Our target was bL21, a protein of the large subunit of the bacterial ribosome. The site was a stretch of strands and neighbouring loops, where hydrophobic side chains lay among polar and charged ones.

The target's sequence: MFAIIRSGGKQYKAAEGQVVRVEQLDVPVGEHVTIDDVLLLDTDDAVLVGTPTIQNAAVQATVMEHGQADKVIVFKKKIRKQYKRFNGHRQPFTDLKIDKISMKTE

The starting design, a helical minibinder of 93 residues: QDEEEEIEEVLEALEEMKEKLEERMEEHEEEADENEKETAELLLRVARRIMRMLREVMEEEDDEESEEERERLIKIATAFIRLMQDFMDEIAQ

The two are predicted to dock like this:
């Protein structure tokens, strides 16, 4: 079972037990996050797609880490003659462990 | 009927969107990070699954149960096409 969630304007694949690196969230490490923006659920039995989100779906995750990732800038030959950087602007990230993908409680 | 024509239109749109995503991922192979690659692969698998479901429902007899399933699948496929377009817009930058 997989979900597609939206966080920070981007879509991410989410599966229980996996870690997803998203754009930084303002939540301390070790705390739990509920992501309500679930766009798709792909299960063995059915495919559910939101319009725009699946109303009764949520992803529960635990914040594992915050950090910064280097941007990789790759062009055909070379970047325009200006600045060259070994590390681009760093992109803050948050690692979320997907604890549970759930539908509305009955 | 109009529903059969609508399903064929959605199948064509879904196939076109799948091909566009495949092309976009090939063009951006060097720039795409692991998350974008994994998400695109999932979207392509789901697209194929929805297309299979639509083809199956087109072949069923026209009764009340299959009519409801066709309507449901058309809504699902239409929403999925938008989701694929949104993903492609995110990686177009």
């Amino acid at each position: 079972m997989f979900a597609i969630i939206r966080s920070g304007g981007k879509q991410y694949k989410a599966a229980e037990g996996q870690v997803v690196r998203v754009e930084q969230l303002d939540v301390p490490v070790g705390e739990h996050v509920t992501i309500d923006d679930v766009l798709l659920l792909d299960t063995d039995d059915a495919v559910l797609v939101g319009t725009p989100t699946i109303q009764n779906a949520a992803v529960q995750a635990t914040v594992m880490e915050h950090g910064q990732a280097d941007k990789v800038i790759v062009f055909k030959k070379k970047i325009r003659k200006q600045y060259k950087r070994f590390n681009g602007h760093r992109q803050p990230f948050t690692d979320l462990k997907i604890d549970k993908i759930s539908m509305k409680t009955e | 009927q109009d529903e059969e024509e609508e399903i064929e239109e959605v199948l064509e749109a879904l196939e076109e969107m799948k091909e566009k995503l495949e092309e976009r991922m090939e063009e951006h192979e060097e720039e795409a990070d692991e998350n974008e690659k994994e998400t695109a692969e999932l979207l392509l698998r789901v697209a194929r699954r929805i297309m299979r479901m639509l083809r199956e429902v087109m072949e069923e007899e026209d009764d009340e149960e299959s009519e409801e399933e066709r309507e449901r699948l058309i809504k699902i496929a239409t929403a999925f096409i938008r989701l694929m377009q949104d993903f492609m817009d995110e990686i177009a930058q």

Every structure here came from a model, and every effect on binding was computed rather than measured. At the outset, the binder's second helix reached from target Tyr12, across Phe2 and Ile4, to Asp42, while its third helix covered target Gln11, Leu39, Leu40 and Val49. Each round made one substitution in the best binder so far, which we will call the reference.

## Round 1: Arg49 to Leu

With Arg49 to Leu, predicted affinity was compromised. From the second helix, the arginine had formed a salt bridge with target Asp42, hydrogen-bonded to the backbone of Thr43 and Asp44, and rested against Val47. Leucine, shorter and nonpolar, kept none of this, and binder Val46, Ala79 and Phe87 lost contacts too.

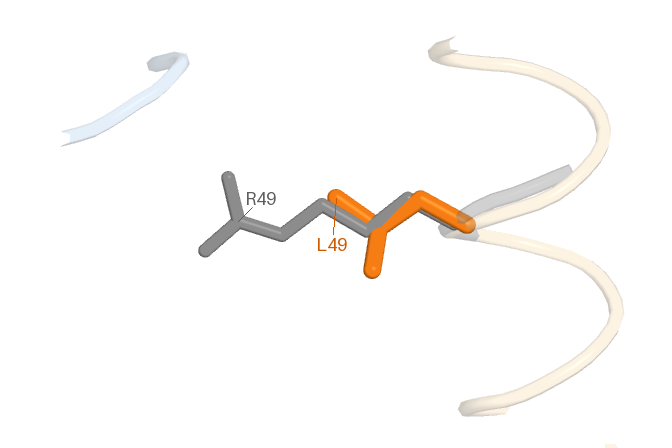
Arg49 to Leu, with the old binder overlaid on the new pose, the old side chain gray and the new orange; target residues, blue elsewhere, are too distant to appear. Throughout, dashed lines are the polar contacts of just the one model drawn; only those that persist from model to model count as bonds in the text.

## Round 2: Arg49 to Lys

Where Arg49 became Lys, modelled affinity was preserved. Lysine lost the hydrogen bond to target Asp44 but kept the links to Asp42, Thr43 and Val47, so a long, positive side chain apparently sufficed. The reference retained arginine.

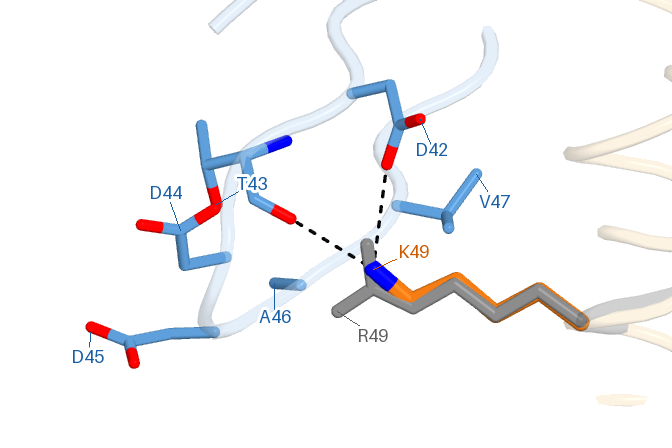
Arg49 to Lys beside target Asp42 through Val47.

## Round 3: Glu38 to Phe

The binding outlook for Glu38 to Phe was computed to be negative. This second-helix glutamate had only grazed target Lys13. The ring leaned on that lysine more fully, but binder Phe87 lost touch with target Gln11. Perhaps the bulk disturbed how the helices sat.

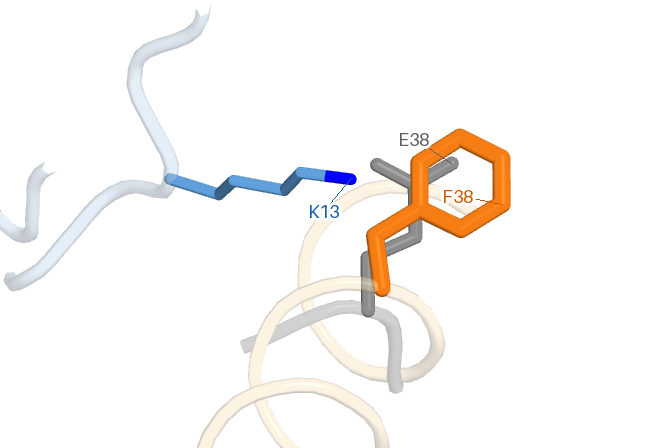
Glu38 to Phe beside target Lys13.

## Round 4: Glu90 to Phe

In the third helix, Glu90 was changed to Phe, and predicted binding declined. Glutamate had lain against target Lys10 and hydrogen-bonded to the backbone of Gln11. Phenylalanine touched target Gly9 and Lys10 but gave up that bond, which may have been a poor trade.

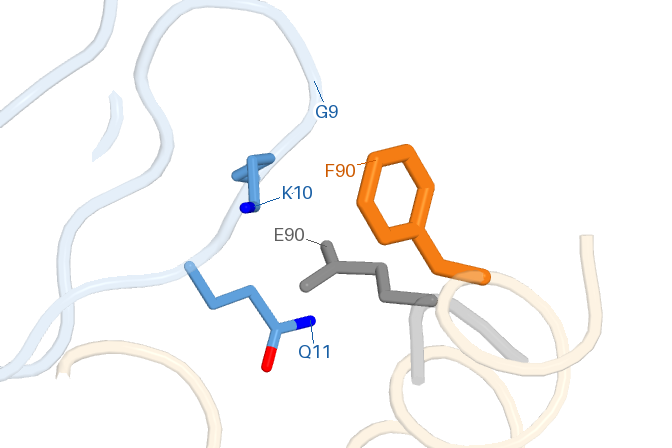
Glu90 to Phe with target Gly9, Lys10 and Gln11.

## Round 5: Arg49 to His

The expected result of Arg49 to His was a loss of engagement. Histidine merely brushed target Val47, without arginine's bonds to Asp42, Thr43 and Asp44, probably because it is short and mostly uncharged. Binder Val46 also exchanged target Asp42 for Phe2, and binder Glu90 let go of target Lys10 and Gln11.

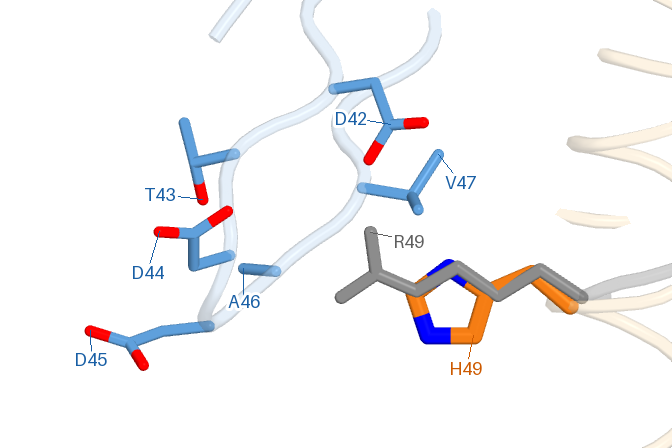
Arg49 to His beside target Asp42 through Val47.

## Round 6: Thr39 to Val

Placed in the reference, Thr39 to Val shifted modelled binding favorably. Threonine, in the second helix, had skimmed target Gln11, Tyr12 and Lys13, whereas valine settled against Gln11 and Tyr12. The two are similar in shape, so replacing a hydroxyl with a methyl plausibly suited the carbon surfaces there.

Nearby, binder Asn35 gained a hydrogen bond to the backbone of target Gln11, although binder Glu90 lost its own and binder Leu42 left target Ile4. This design became the reference.

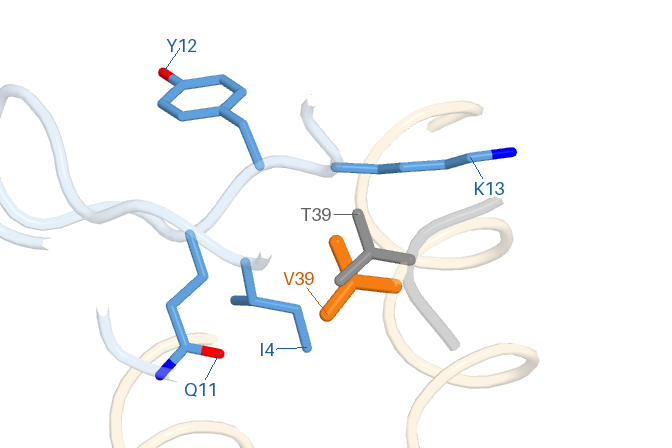
Thr39 to Val among target Ile4, Gln11, Tyr12 and Lys13.

## Round 7: Arg45 to His

With Arg45 to His, predicted affinity was essentially unaltered. Both side chains reached from the second helix to target Phe2, suggesting that this contact needed no full positive charge. Binder Leu42 regained target Ile4, but the substitution was not kept.

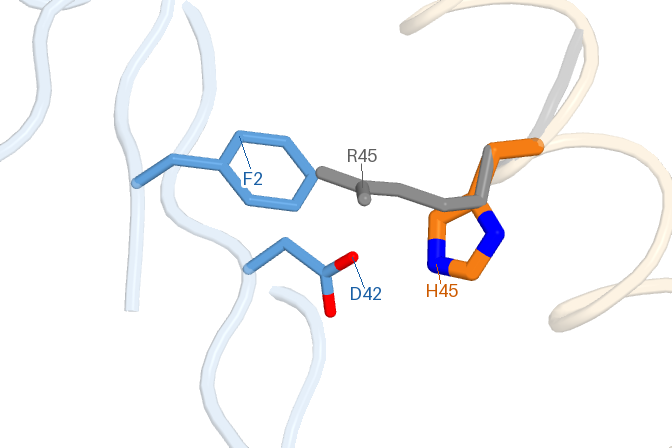
Arg45 to His near target Phe2 and Asp42, with the old binder overlaid on the new pose.

## Round 8: Ile81 to Leu

Where Ile81 became Leu, computed affinity held steady. Neither residue at this third-helix position made lasting contact with the target, and isoleucine stayed.

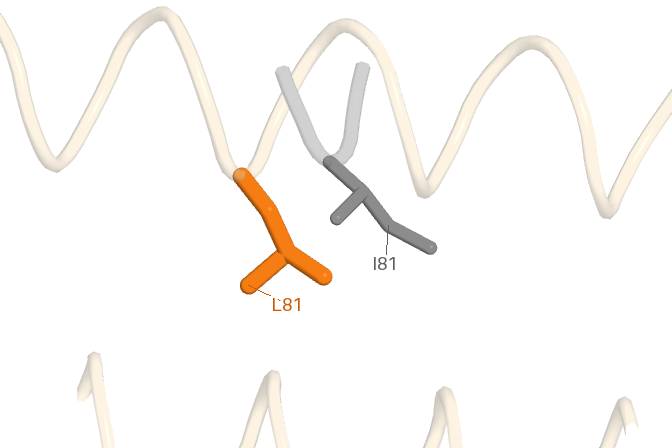
Ile81 to Leu, with no target residue near enough to draw.

## Round 9: Leu43 to Met

The predicted outlook for Leu43 to Met was neutral. From the second helix, methionine met target Ile4 as leucine had, one hydrophobic chain seemingly standing in for another. Binder Leu42 and Ile50 picked up target Ile4 and Val47, respectively, to no clear benefit, and the reference stood.

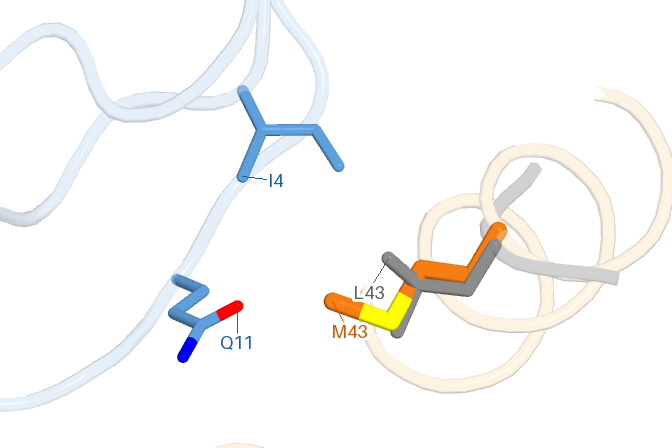
Leu43 to Met with target Ile4 and Gln11.

## Round 10: Glu38 to Ala

Glu38 was changed to Ala, and modelled binding stayed about the same. In the current reference, the glutamate lay along target Lys13 and formed a salt bridge with it. Alanine kept the touch without the charge, while binder Leu42 recovered target Ile4. The bridge therefore seemed dispensable, though glutamate was retained.

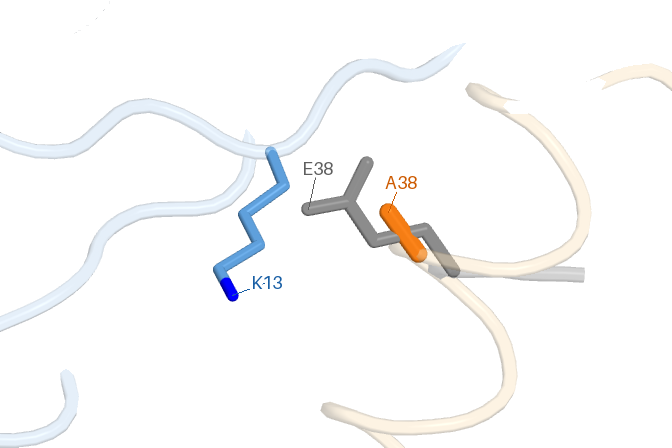
Glu38 to Ala beside target Lys13.

## Round 11: Arg49 to Lys

The expected result of Arg49 to Lys, now alongside binder Val39, was no real change in engagement. Lysine again held target Asp42, Thr43 and Val47 while missing Asp44, suggesting that this last hydrogen bond mattered little. Arginine stayed.

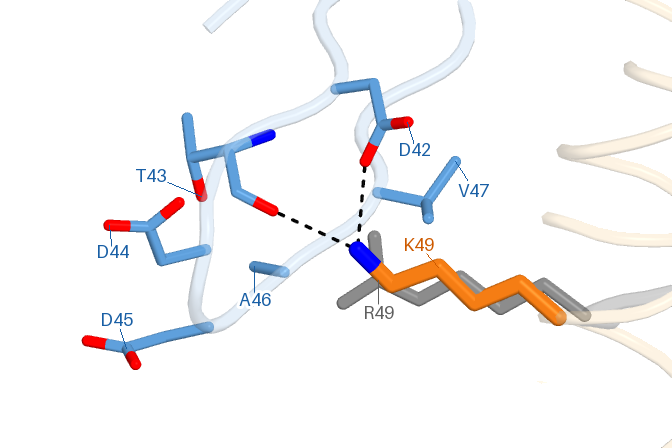
Arg49 to Lys with target Asp42 through Val47.

## Round 12: Glu38 to Arg

Placed in the reference, Glu38 to Arg left predicted binding about where it was. The contact and salt bridge with target Lys13 disappeared, understandably for two positive side chains, and binder Leu42 returned to target Ile4. Arginine was not adopted, but it suggested that phenylalanine's earlier cost was not simply the missing negative charge.

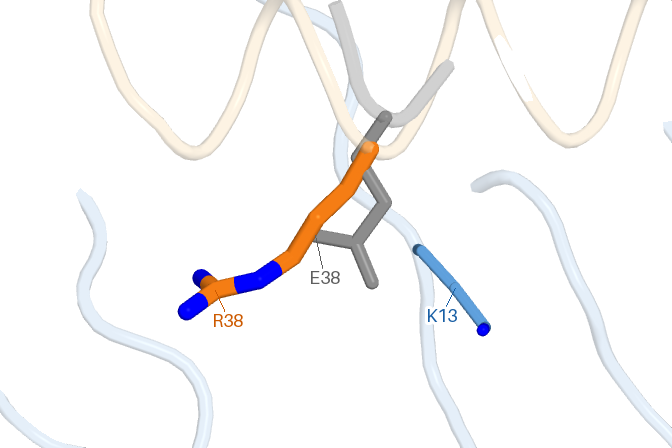
Glu38 to Arg near target Lys13.

## Round 13: Glu90 to Gln

With Glu90 to Gln, computed affinity was much as before. In this reference the glutamate formed a salt bridge with target Arg6, whereas neutral glutamine only skirted Arg6, Gly9, Lys10 and Gln11. Charge pairs open to water often contribute little, which may have applied here. The reference stood.

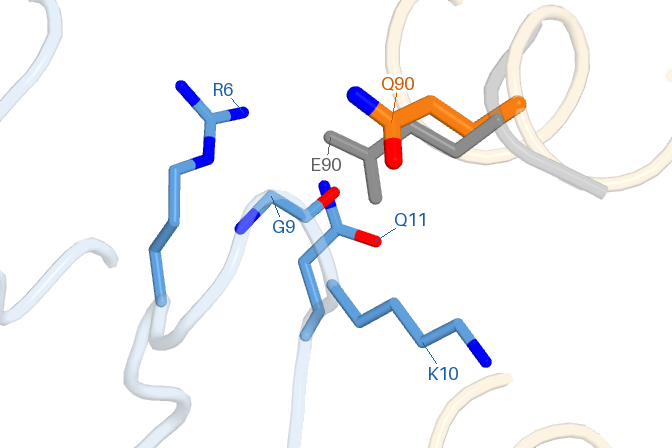
Glu90 to Gln among target Arg6, Gly9, Lys10 and Gln11.

## Round 14: Glu90 to Tyr

Where Glu90 became Tyr, modelled affinity was maintained. Tyrosine traded the bridge to target Arg6 for contact with Lys10, and binder Ile50 reached target Val47. Why was this ring tolerated when phenylalanine was not? Possibly its hydroxyl helped, or it mattered that this reference had no backbone hydrogen bond there to lose. Glutamate stayed.

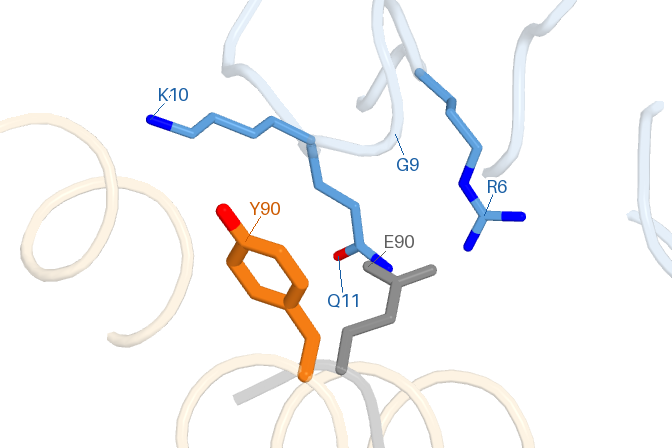
Glu90 to Tyr among target Arg6, Gly9, Lys10 and Gln11.

## Round 15: Leu43 to His

The binding outlook for Leu43 to His was predicted to be positive. Histidine preserved leucine's contact with target Ile4 and added a hydrogen bond to Gln11. Binder Leu42 regained target Ile4, and binder Glu90 recovered its bond to the backbone of target Gln11.

Methionine had also restored the Leu42 contact without benefit, so the hydrogen bonds were the likelier explanation. A ring with polar nitrogens could serve both a hydrophobic neighbour and a polar one. This design became the reference.

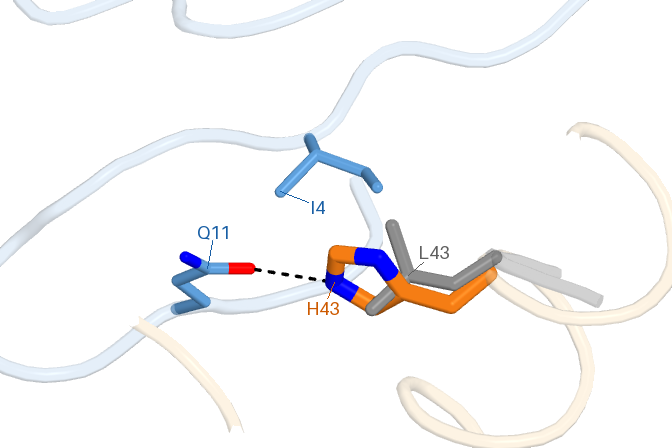
Leu43 to His with target Ile4 and Gln11.

## Round 16: Arg45 to Asp

Arg45 was changed to Asp, and computed binding declined. The short aspartate lost arginine's contact with target Phe2, and binder Val46 parted from target Asp42. Repulsion between the two aspartates may have contributed.

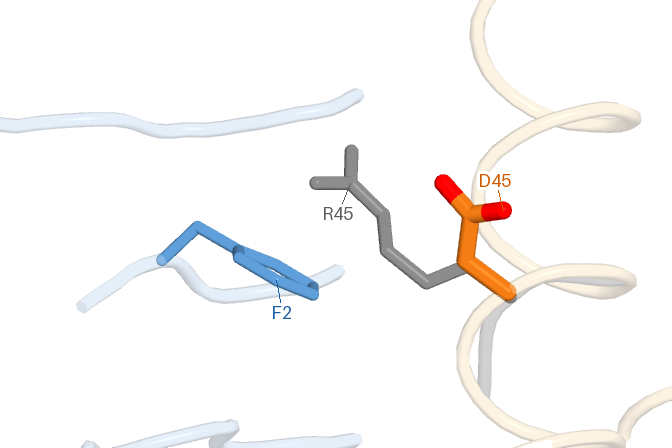
Arg45 to Asp near target Phe2.

## Round 17: Arg45 to His

The expected result of Arg45 to His, now alongside binder His43, was little change in engagement. Histidine kept the contact with target Phe2 and added a hydrogen bond to Asp42. The contacts did not explain why that bond brought no gain, and arginine remained.

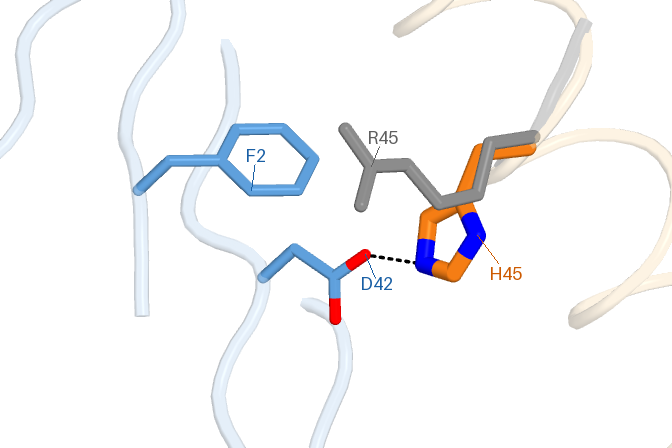
Arg45 to His with target Phe2 and Asp42.

## Round 18: Glu26 to Ala

Placed in the reference, Glu26 to Ala left modelled binding roughly unchanged. Neither side chain engaged the target from this position in the first helix, and the substitution was not kept.

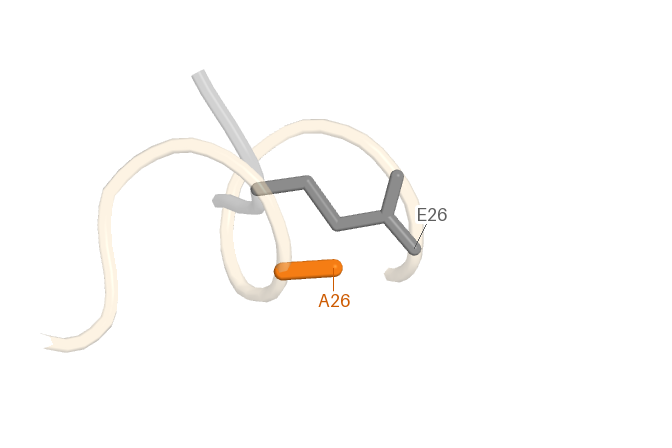
Glu26 to Ala, with no target residue near enough to draw.

## What the predictions favored

The best design came from round 15 and carried Thr39 to Val and Leu43 to His. It was predicted to bind far better than the start, with a confidently modelled interface.

Its sequence: QDEEEEIEEVLEALEEMKEKLEERMEEHEEEADENEKEVAELHLRVARRIMRMLREVMEEEDDEESEEERERLIKIATAFIRLMQDFMDEIAQ

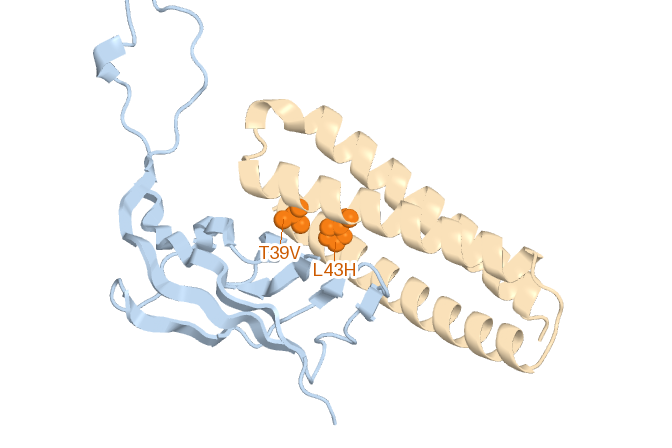
The final complex, target pale blue and binder pale orange, with binder Val39 and His43 as orange spheres.

The predictions favored a hydrophobic centre, with binder Leu42 and Val46 over target Phe2, Ile4 and Leu40, and binder Ala79, Phe80 and Leu83 over target Leu39, Leu40 and Val49, although none of these positions was varied. Both gains came around target Gln11, which binder Asn35 and Phe87 also touched. There the binder did best with a compact nonpolar residue at 39, and one at 43 that could both cover target Ile4 and hydrogen-bond.

Elsewhere on the binder, the predictions favored arginine or lysine at 49, facing target Asp42 and the adjoining loop, and arginine or histidine at 45, against target Phe2. Positions 38 and 90 were more forgiving, though phenylalanine at either set the starting design back. The other choices to avoid were leucine or histidine at 49 and aspartate at 45.